# Side-chain swaps in a minibinder against a pentapeptide repeat protein

The surface this binder covers is a stretch of short strands and neighboring loops on a pentapeptide repeat-containing protein from Desulfovibrionaceae. Small side chains such as alanine, valine and cysteine dot the strands, while the loops carry many of the charged and polar groups. The binder is a helical miniprotein of 63 residues.

Target sequence: MMQINNYKSYENIQFQSLDLADQTLAEVCFYRCTFKVSSFQYTELVDCEFQECAFMGCNLSLAVFANSKVIDTEFRDSKLLGINWGNLGPVIVARFTNCLMDRCAFCCQNLLKVKFSSCSFREAAFSDCKLARVKFDDCDFAGCQFHRTDLSYADFTLSRNYFMNAETNKLKKAKFSLPEAVSLLANLGIELK

Starting binder: MAYGPSEEELKLIDEIVSFAIEKIGDPDKVEDILWNIHLYYLPDKHLGVFFNEAFRRFMKRKE

Structure prediction before any mutation:
């Protein structure tokens, strides 16, 4: 049983079964902390920092990271629905594994140091992002939008349901698999049988 | 500067969400509309935050 107080720093602590739903954390720093099976649903994280942390089996759906930082942090087996990651500022350093990231939004960000594996991005959006050479390993992009995003040399060969307009995104040498890549032709008004 | 909508803006957000629910009715349609409005304003830091909060408050009510 652990309690998190505002204006505190925590280091090397394992938090389990926290219920922070609908709460506000202000100016809290976490270093090398682990959060297991915990709820941050609708939580507002204001001026907080997570460095070298891990979230495992957590629900952070509709949380807000206001003026907060996420650095070298892992999210595993977690529900992250509806988070606007653009609020974290221009650079994120993180890994997401087996996460539900439906309706997440990334805007105006350098995501070159972010890794994604086995994630759902249904109806998510990436706008004005740097994702060159990223590998989306086993991800689902149904309804996901990419706008003005650099996906040069990105690897989508193990992912599905993606669509991006080549006129507004950089796709130089991006890798796709058939038949999934056929989706890229949808903007041409052609009919494929 | 303080993050997020002002108290005055939060009242407006609640009115917008309530109006959308009243006029559209179908919660799945309300959800889609509020999400797409948020995406439209995503590059605008202020309006992006404003409509993100509108979406969050609708989702809370939808539960």
């Amino acid at each position: 049983m652990m309690q998190i107080n505002n204006y505190k720093s925590y280091e090397n602590i394992q938090f389990q079964s926290l219920d922070l739903a609908d709460q506000t954390l202000a100016e809290v720093c976490f270093y090398r902390c682990t959060f297991k099976v915990s709820s941050f649903q609708y939580t507002e994280l204001v001026d907080c920092e997570f460095q070298e942390c891990a979230f495992m089996g957590c629900n952070l759906s509709l949380a807000v990271f206001a003026n907060s930082k996420v650095i070298d942090t892992e999210f595993r087996d977690s529900k992250l629905l509806g988070i606007n990651w653009g609020n974290l500022g221009p650079v994120i350093v993180a890994r997401f594994t087996n996460c539900l990231m439906d309706r997440c939004a990334f805007c105006c960000q350098n995501l070159l140091k972010v890794k994604f594996s086995s994630c759902s991005f249904r109806e998510a959006a990436f706008s004005d992002c740097k994702l060159a050479r990223v590998k989306f390993d086993d991800c689902d992009f149904a309804g996901c939008q990419f706008h003005r995003t650099d996906l040069s040399y990105a690897d989508f060969t193990l992912s599905r349901n993606y669509f991006m307009n080549a006129e507004t995104n950089k796709l130089k040498k991006a890798k796709f698999s058939l038949p999934e890549a056929v989706s890229l032709l949808a903007n041409l008004g052609i009919e494929l049988k | 500067m303080a993050y997020g909508p002002s108290e005055e803006e939060l009242k407006l957000i609640d009115e917008i969400v309530s109006f959308a629910i009243e006029k559209i009715g179908d919660p799945d349609k309300v959800e889609d509309i509020l999400w797409n409005i948020h995406l439209y304003y995503l590059p605008d830091k202020h309006l992006g935050v404003f409509f993100n909060e509108a979406f969050r408050r609708f989702m809370k009510r939808k539960e």

Each round makes one swap in the baseline, the best design up to that point. All structures and changes in binding described here are predicted, not measured.

Round 1. L42->N replaces a leucine in the binder's second helix that rests against target A105 and C107. Due to this swap, the predicted interaction is reinforced, and the variant becomes the baseline. The asparagine hydrogen-bonds to target N84, as does binder H38, while binder W35 gains contact with target C104. These additions may together outweigh the lost leucine packing in this version of the binder.

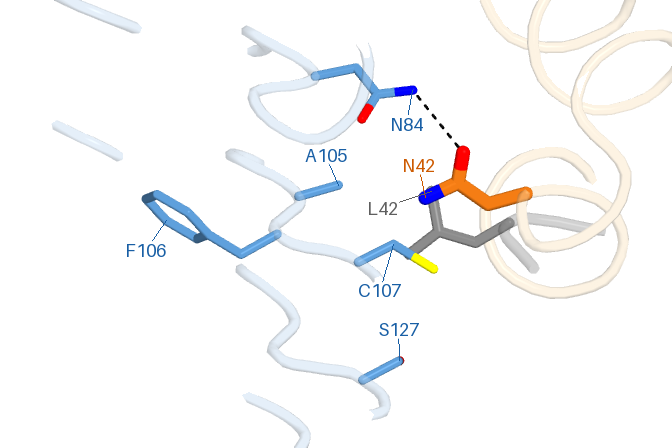
L42->N near target N84, A105 and C107, with the old side chain in gray, the new one in orange and target residues in blue. Only one of the repeated predictions is pictured each time, with dashes for its possible hydrogen bonds; the description keeps to bonds found in a majority of the models.

Round 2. N42->R puts a long, positively charged side chain in place of the asparagine bonded to target N84. The computed verdict is a severely impaired binder, so N42 stays. The variant cannot be placed on the target with confidence, leaving no contacts to inspect. Arginine may simply be too long for a spot that accommodates both leucine and asparagine.

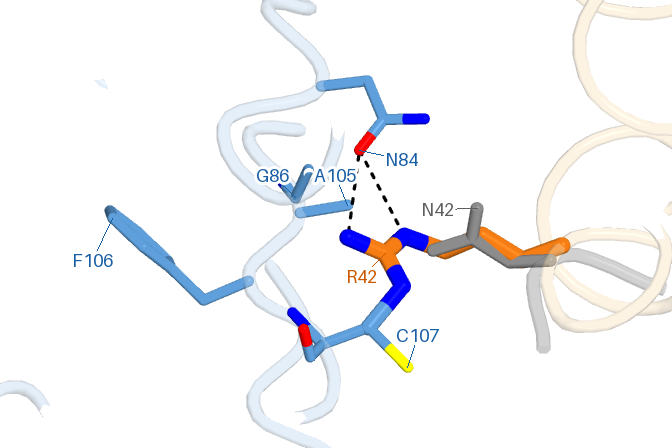
N42->R beside target N84, G86, A105 and C107.

Round 3. E63->W changes the binder's last residue, a glutamate that lies against target Y42 and hydrogen-bonds to it. In the prediction, the swap appears highly detrimental to binding, and it is dropped. Tryptophan finds no lasting contact. Hydrogen bonds also vanish between binder H38 and target N84, and between the binder's K60 backbone and target Y42. A bulky ring probably cannot reproduce the polar pairing that holds this end of the chain down.

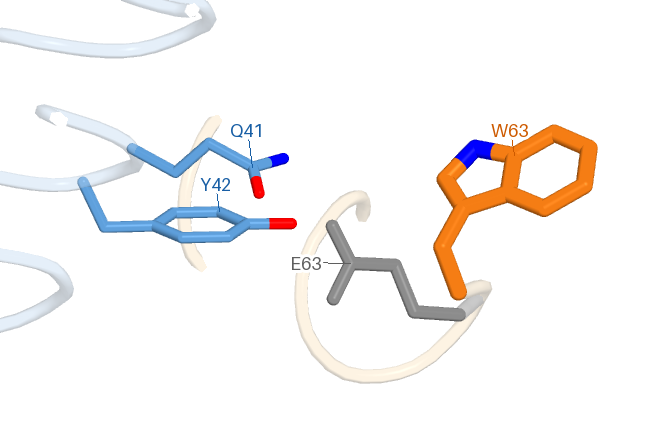
E63->W beside target Q41 and Y42.

Round 4. R56->S shortens an arginine in the binder's third helix that hydrogen-bonds to the target backbone at Y42 and L62, forms a salt bridge with target E44 and leans on target L62 and V64. When binding is modelled, the swap hurts it badly, and R56 is kept. No reliable complex emerges. Serine is presumably too short to reach the partners that arginine serves with its hydrocarbon stem and charged tip.

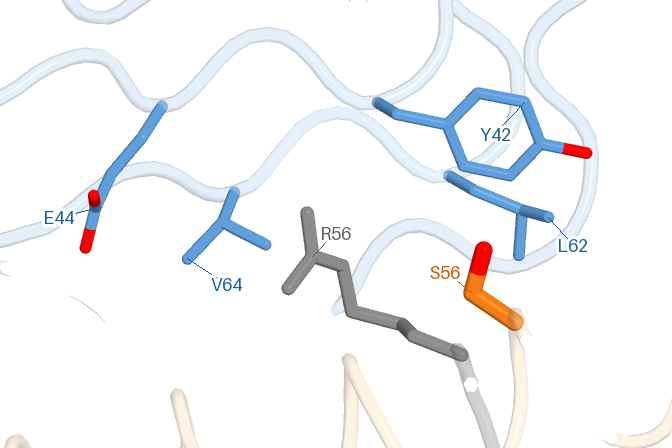
R56->S among target Y42, E44, L62 and V64.

Round 5. E31->D trims a carbon from a glutamate in the binder's second helix, which lies along target R103 and forms a salt bridge with it. Predicted engagement of the target wanes sharply, so the baseline stands. The variant has no well-defined bound position. Since the charge is unchanged, the likely issue is reach, though aspartate's weaker preference for helices could also contribute.

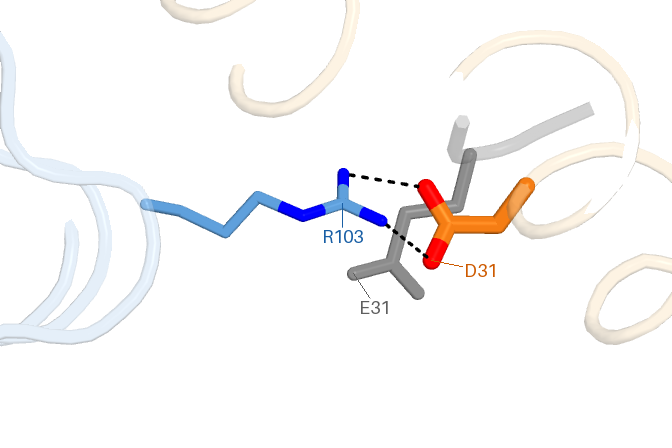
E31->D next to target R103.

Round 6. L39->F places an aromatic ring in the binder's second helix, where leucine touches target A125. As for the outcome, this variant is expected to bind more loosely and is set aside. Phenylalanine keeps target A125 and reaches Q145 and H147. Binder W35, however, trades its contact with target C104 and its bond to the E123 backbone for contacts with A124, A125 and the R103 backbone. Binder H38 also loses its bond to target N84. The ring seems to win its extra contacts by pushing its neighbors into a poorer arrangement.

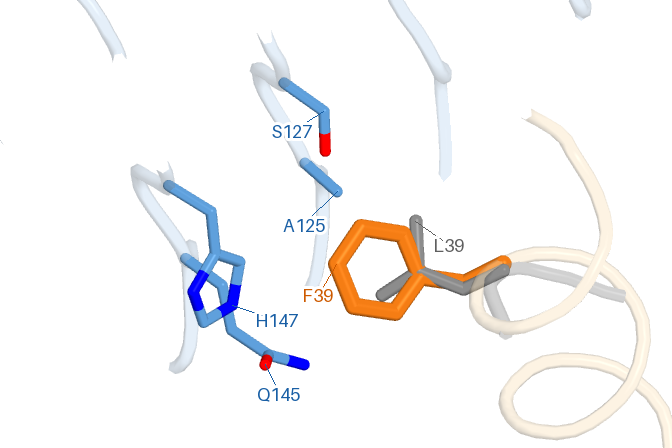
L39->F near target A125, Q145 and H147.

Round 7. P43->R replaces a proline in a binder loop that sits against target C107. With this swap the modelled interaction is reinforced, and R43 joins N42 in the baseline. Arginine keeps the C107 contact and extends to target D128, forming a salt bridge. That pairing probably more than pays for approaching the positive target R148 and for losing the bond between binder H38 and target N84.

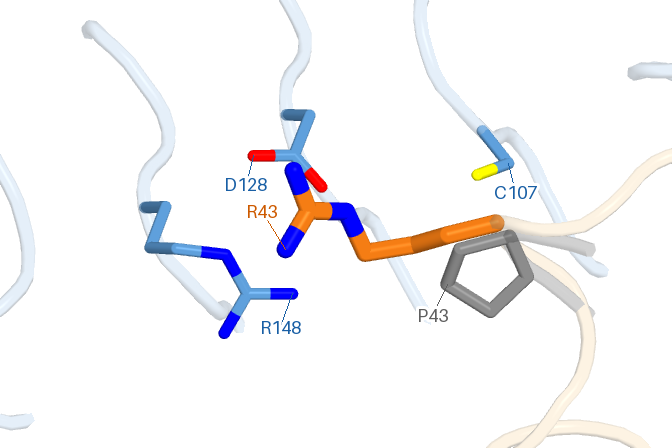
P43->R with target C107, D128 and R148.

Round 8. K60->F removes a lysine from the binder's third helix that forms a salt bridge with target D22, rests on target Y42 and hydrogen-bonds to that tyrosine through its own backbone. The predicted verdict is a greatly impaired binder, and K60 remains. No trustworthy bound structure is available. Phenylalanine could in principle lie against a tyrosine, but it cannot pair with D22, which suggests that the charge matters here.

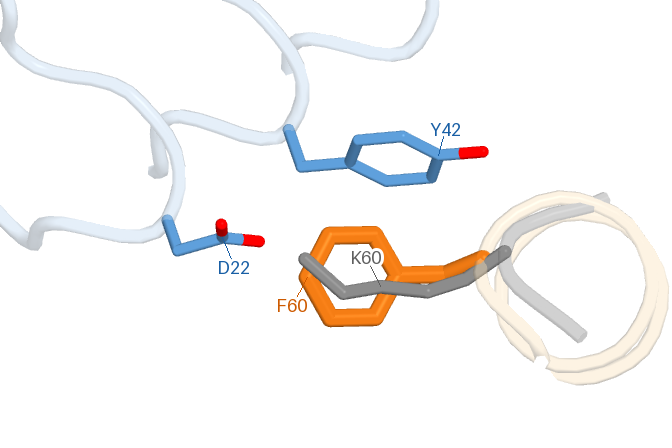
K60->F near target D22 and Y42, with the variant laid onto the earlier design's pose.

Round 9. Y3->K exchanges a tyrosine near the start of the binder, in contact with target V64 and A66, for lysine. The swap appears inconsequential for predicted binding, and the baseline keeps Y3. Lysine makes no persistent contact with the target, so the tyrosine's packing seems to contribute little at this stage.

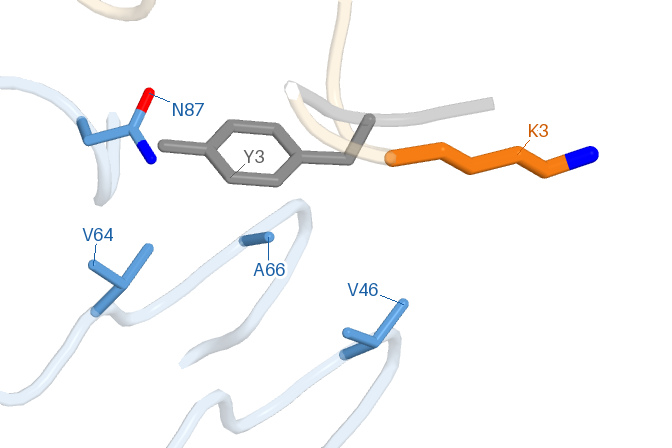
Y3->K near target V46, V64, A66 and N87.

Round 10. M1->N alters the binder's first residue, a methionine with no stable hold on the target. Evaluated by computation, the swap helps binding, and it is carried forward with N42 and R43. Asparagine hydrogen-bonds to target E44 and settles against V46. Binder Y3 now touches target D47 and hydrogen-bonds to both D47 and N67. The short polar side chain may anchor a loose chain end and position the tyrosine along with it.

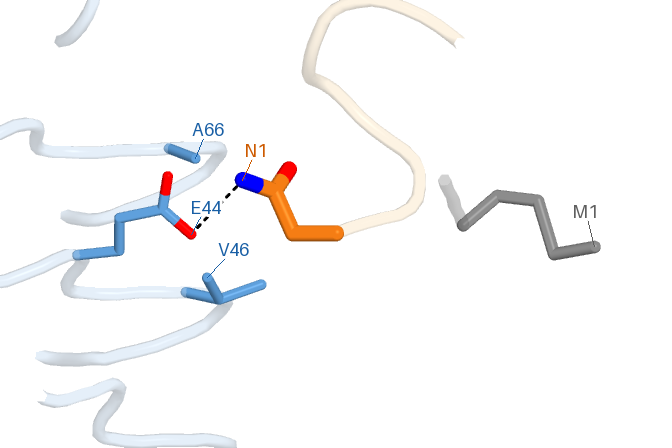
M1->N near target E44, V46 and A66, with the old binder laid onto the new pose.

Round 11. N52->H enlarges an asparagine in the binder's third helix that only grazes target V64, G82 and N84. Computed engagement of the target falls steeply, and N52 is retained. The variant finds no convincing placement, and the asparagine's faint contacts do not explain so large a loss. One possibility is that the gap is too narrow for a histidine ring.

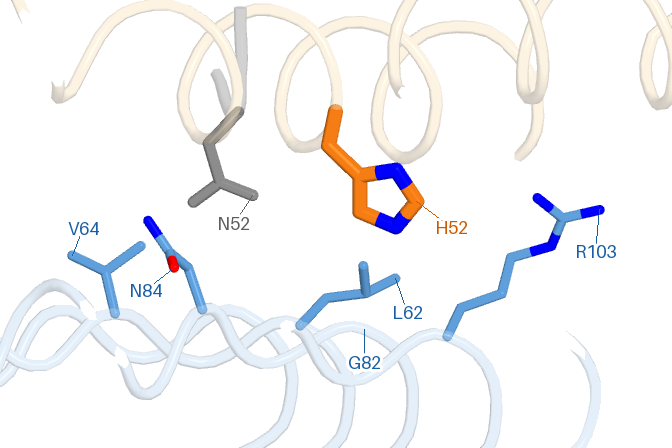
N52->H near target V64, G82 and N84, with the variant laid onto the earlier design's pose.

Round 12. N42->L restores the binder's original leucine in place of the asparagine that bonds to target N84. This variant is predicted to bind much like the baseline, which keeps N42. Leucine again rests on target A105 and C107, and binder R43 gains packing against target D128. Meanwhile, binder W35, N36 and F55 lose contacts with target A105, Q145 and R103, respectively. Asparagine's advantage in round 1 apparently depends on context, since the binder has acquired R43 and N1 in the meantime.

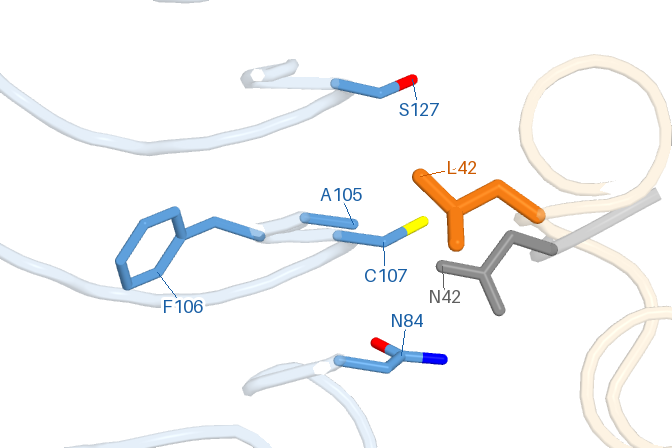
N42->L beside target N84, A105 and C107.

Round 13. M59->V replaces a methionine in the binder's third helix that touches target L62 and hydrogen-bonds through its backbone to target Y42. Owing to this swap, the predicted interaction is seriously undermined, so M59 stays. Valine still meets L62, but the backbone bond is gone, and binder W35 loses contact with target A105. A short side chain that branches next to the backbone may change how the helix sits, disturbing even a bond that the side chain does not make itself.

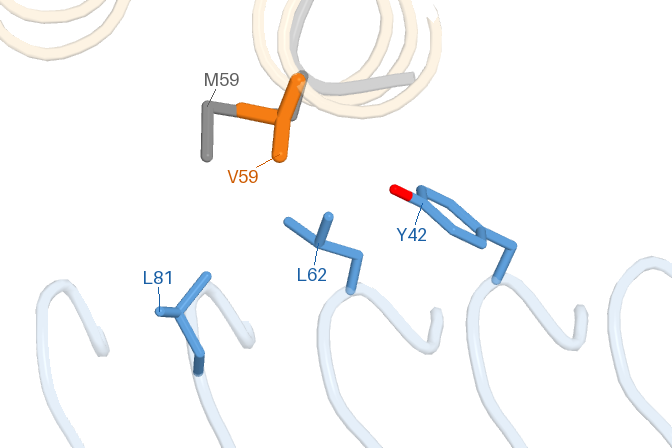
M59->V with target Y42, L62 and L81.

Round 14. D32->E lengthens an aspartate in the binder's second helix that forms a salt bridge with target R103. The modelled verdict is a roughly equivalent binder, and D32 is kept. Glutamate only brushes R103, and binder N36 loses its hydrogen bond to target Q145. Neither interaction seems essential, perhaps because binder E31 still pairs with that arginine.

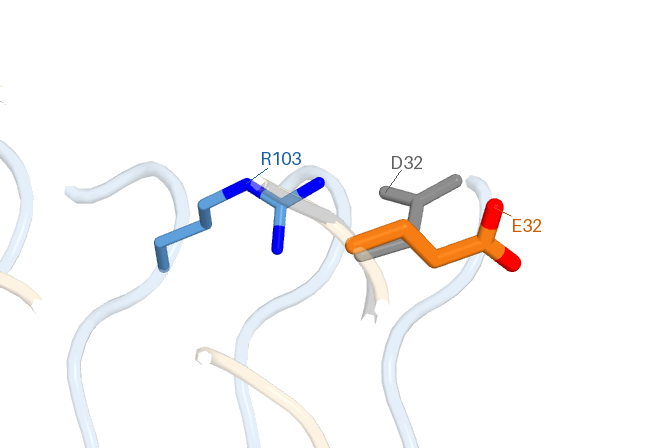
D32->E next to target R103.

Round 15. W35->D puts a small acid in the binder's second helix, where tryptophan covers target R103, C104 and A105 and hydrogen-bonds to the backbone of target E123. The swap appears strongly detrimental to predicted binding and is not kept. No dependable bound arrangement is found. Aspartate has neither the broad ring nor its hydrogen-bond donor, and it would bring negative charge near E123, all of which could contribute.

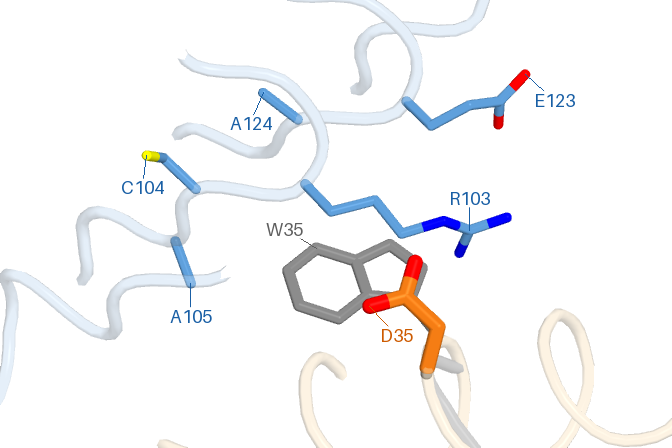
W35->D near target R103, C104, A105 and E123, with the variant laid onto the earlier design's pose.

The best design of the series is the round 10 variant, which carries M1->N, L42->N and P43->R. Its predicted binding is far better than that of the start, and its modelled interface is a confident one.

Final binder: NAYGPSEEELKLIDEIVSFAIEKIGDPDKVEDILWNIHLYYNRDKHLGVFFNEAFRRFMKRKE

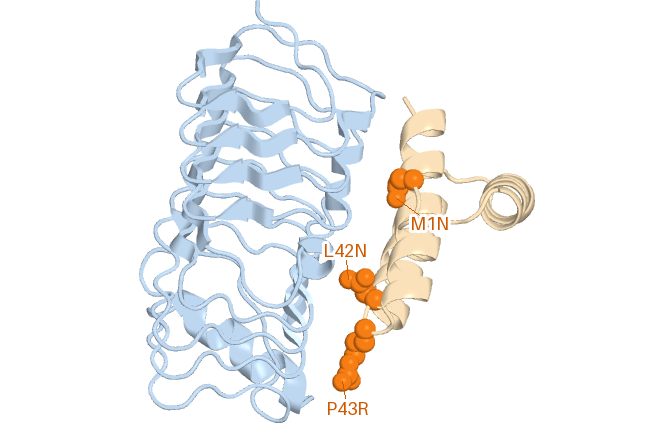
The whole final complex, with the target in pale blue, the binder in pale orange and the side chains that differ from the start as orange spheres.

So what does this target want from a binder? On the second helix, the predictions favor a broad aromatic residue, W35, over target R103 to A105, and an acid with glutamate's reach, E31, paired with R103. On the third helix and tail, they favor long side chains around target Y42 and L62: R56 for bonds to the target backbone, a flexible M59, a positive K60 facing target D22, and a polar E63. At the edges, they reward an arginine at binder position 43 that reaches target D128 and an asparagine at position 1 that bonds to target E44.

Other binder positions look more forgiving. Position 32 takes either acid, position 42 takes asparagine or leucine in the final setting, and position 3 tolerates lysine, at least before N1 is present. The predictions argue against extra bulk at binder positions 39, 42 and 52, shorter side chains at 31, 35, 56 and 59, and aromatic rings in place of the charges at 60 and 63.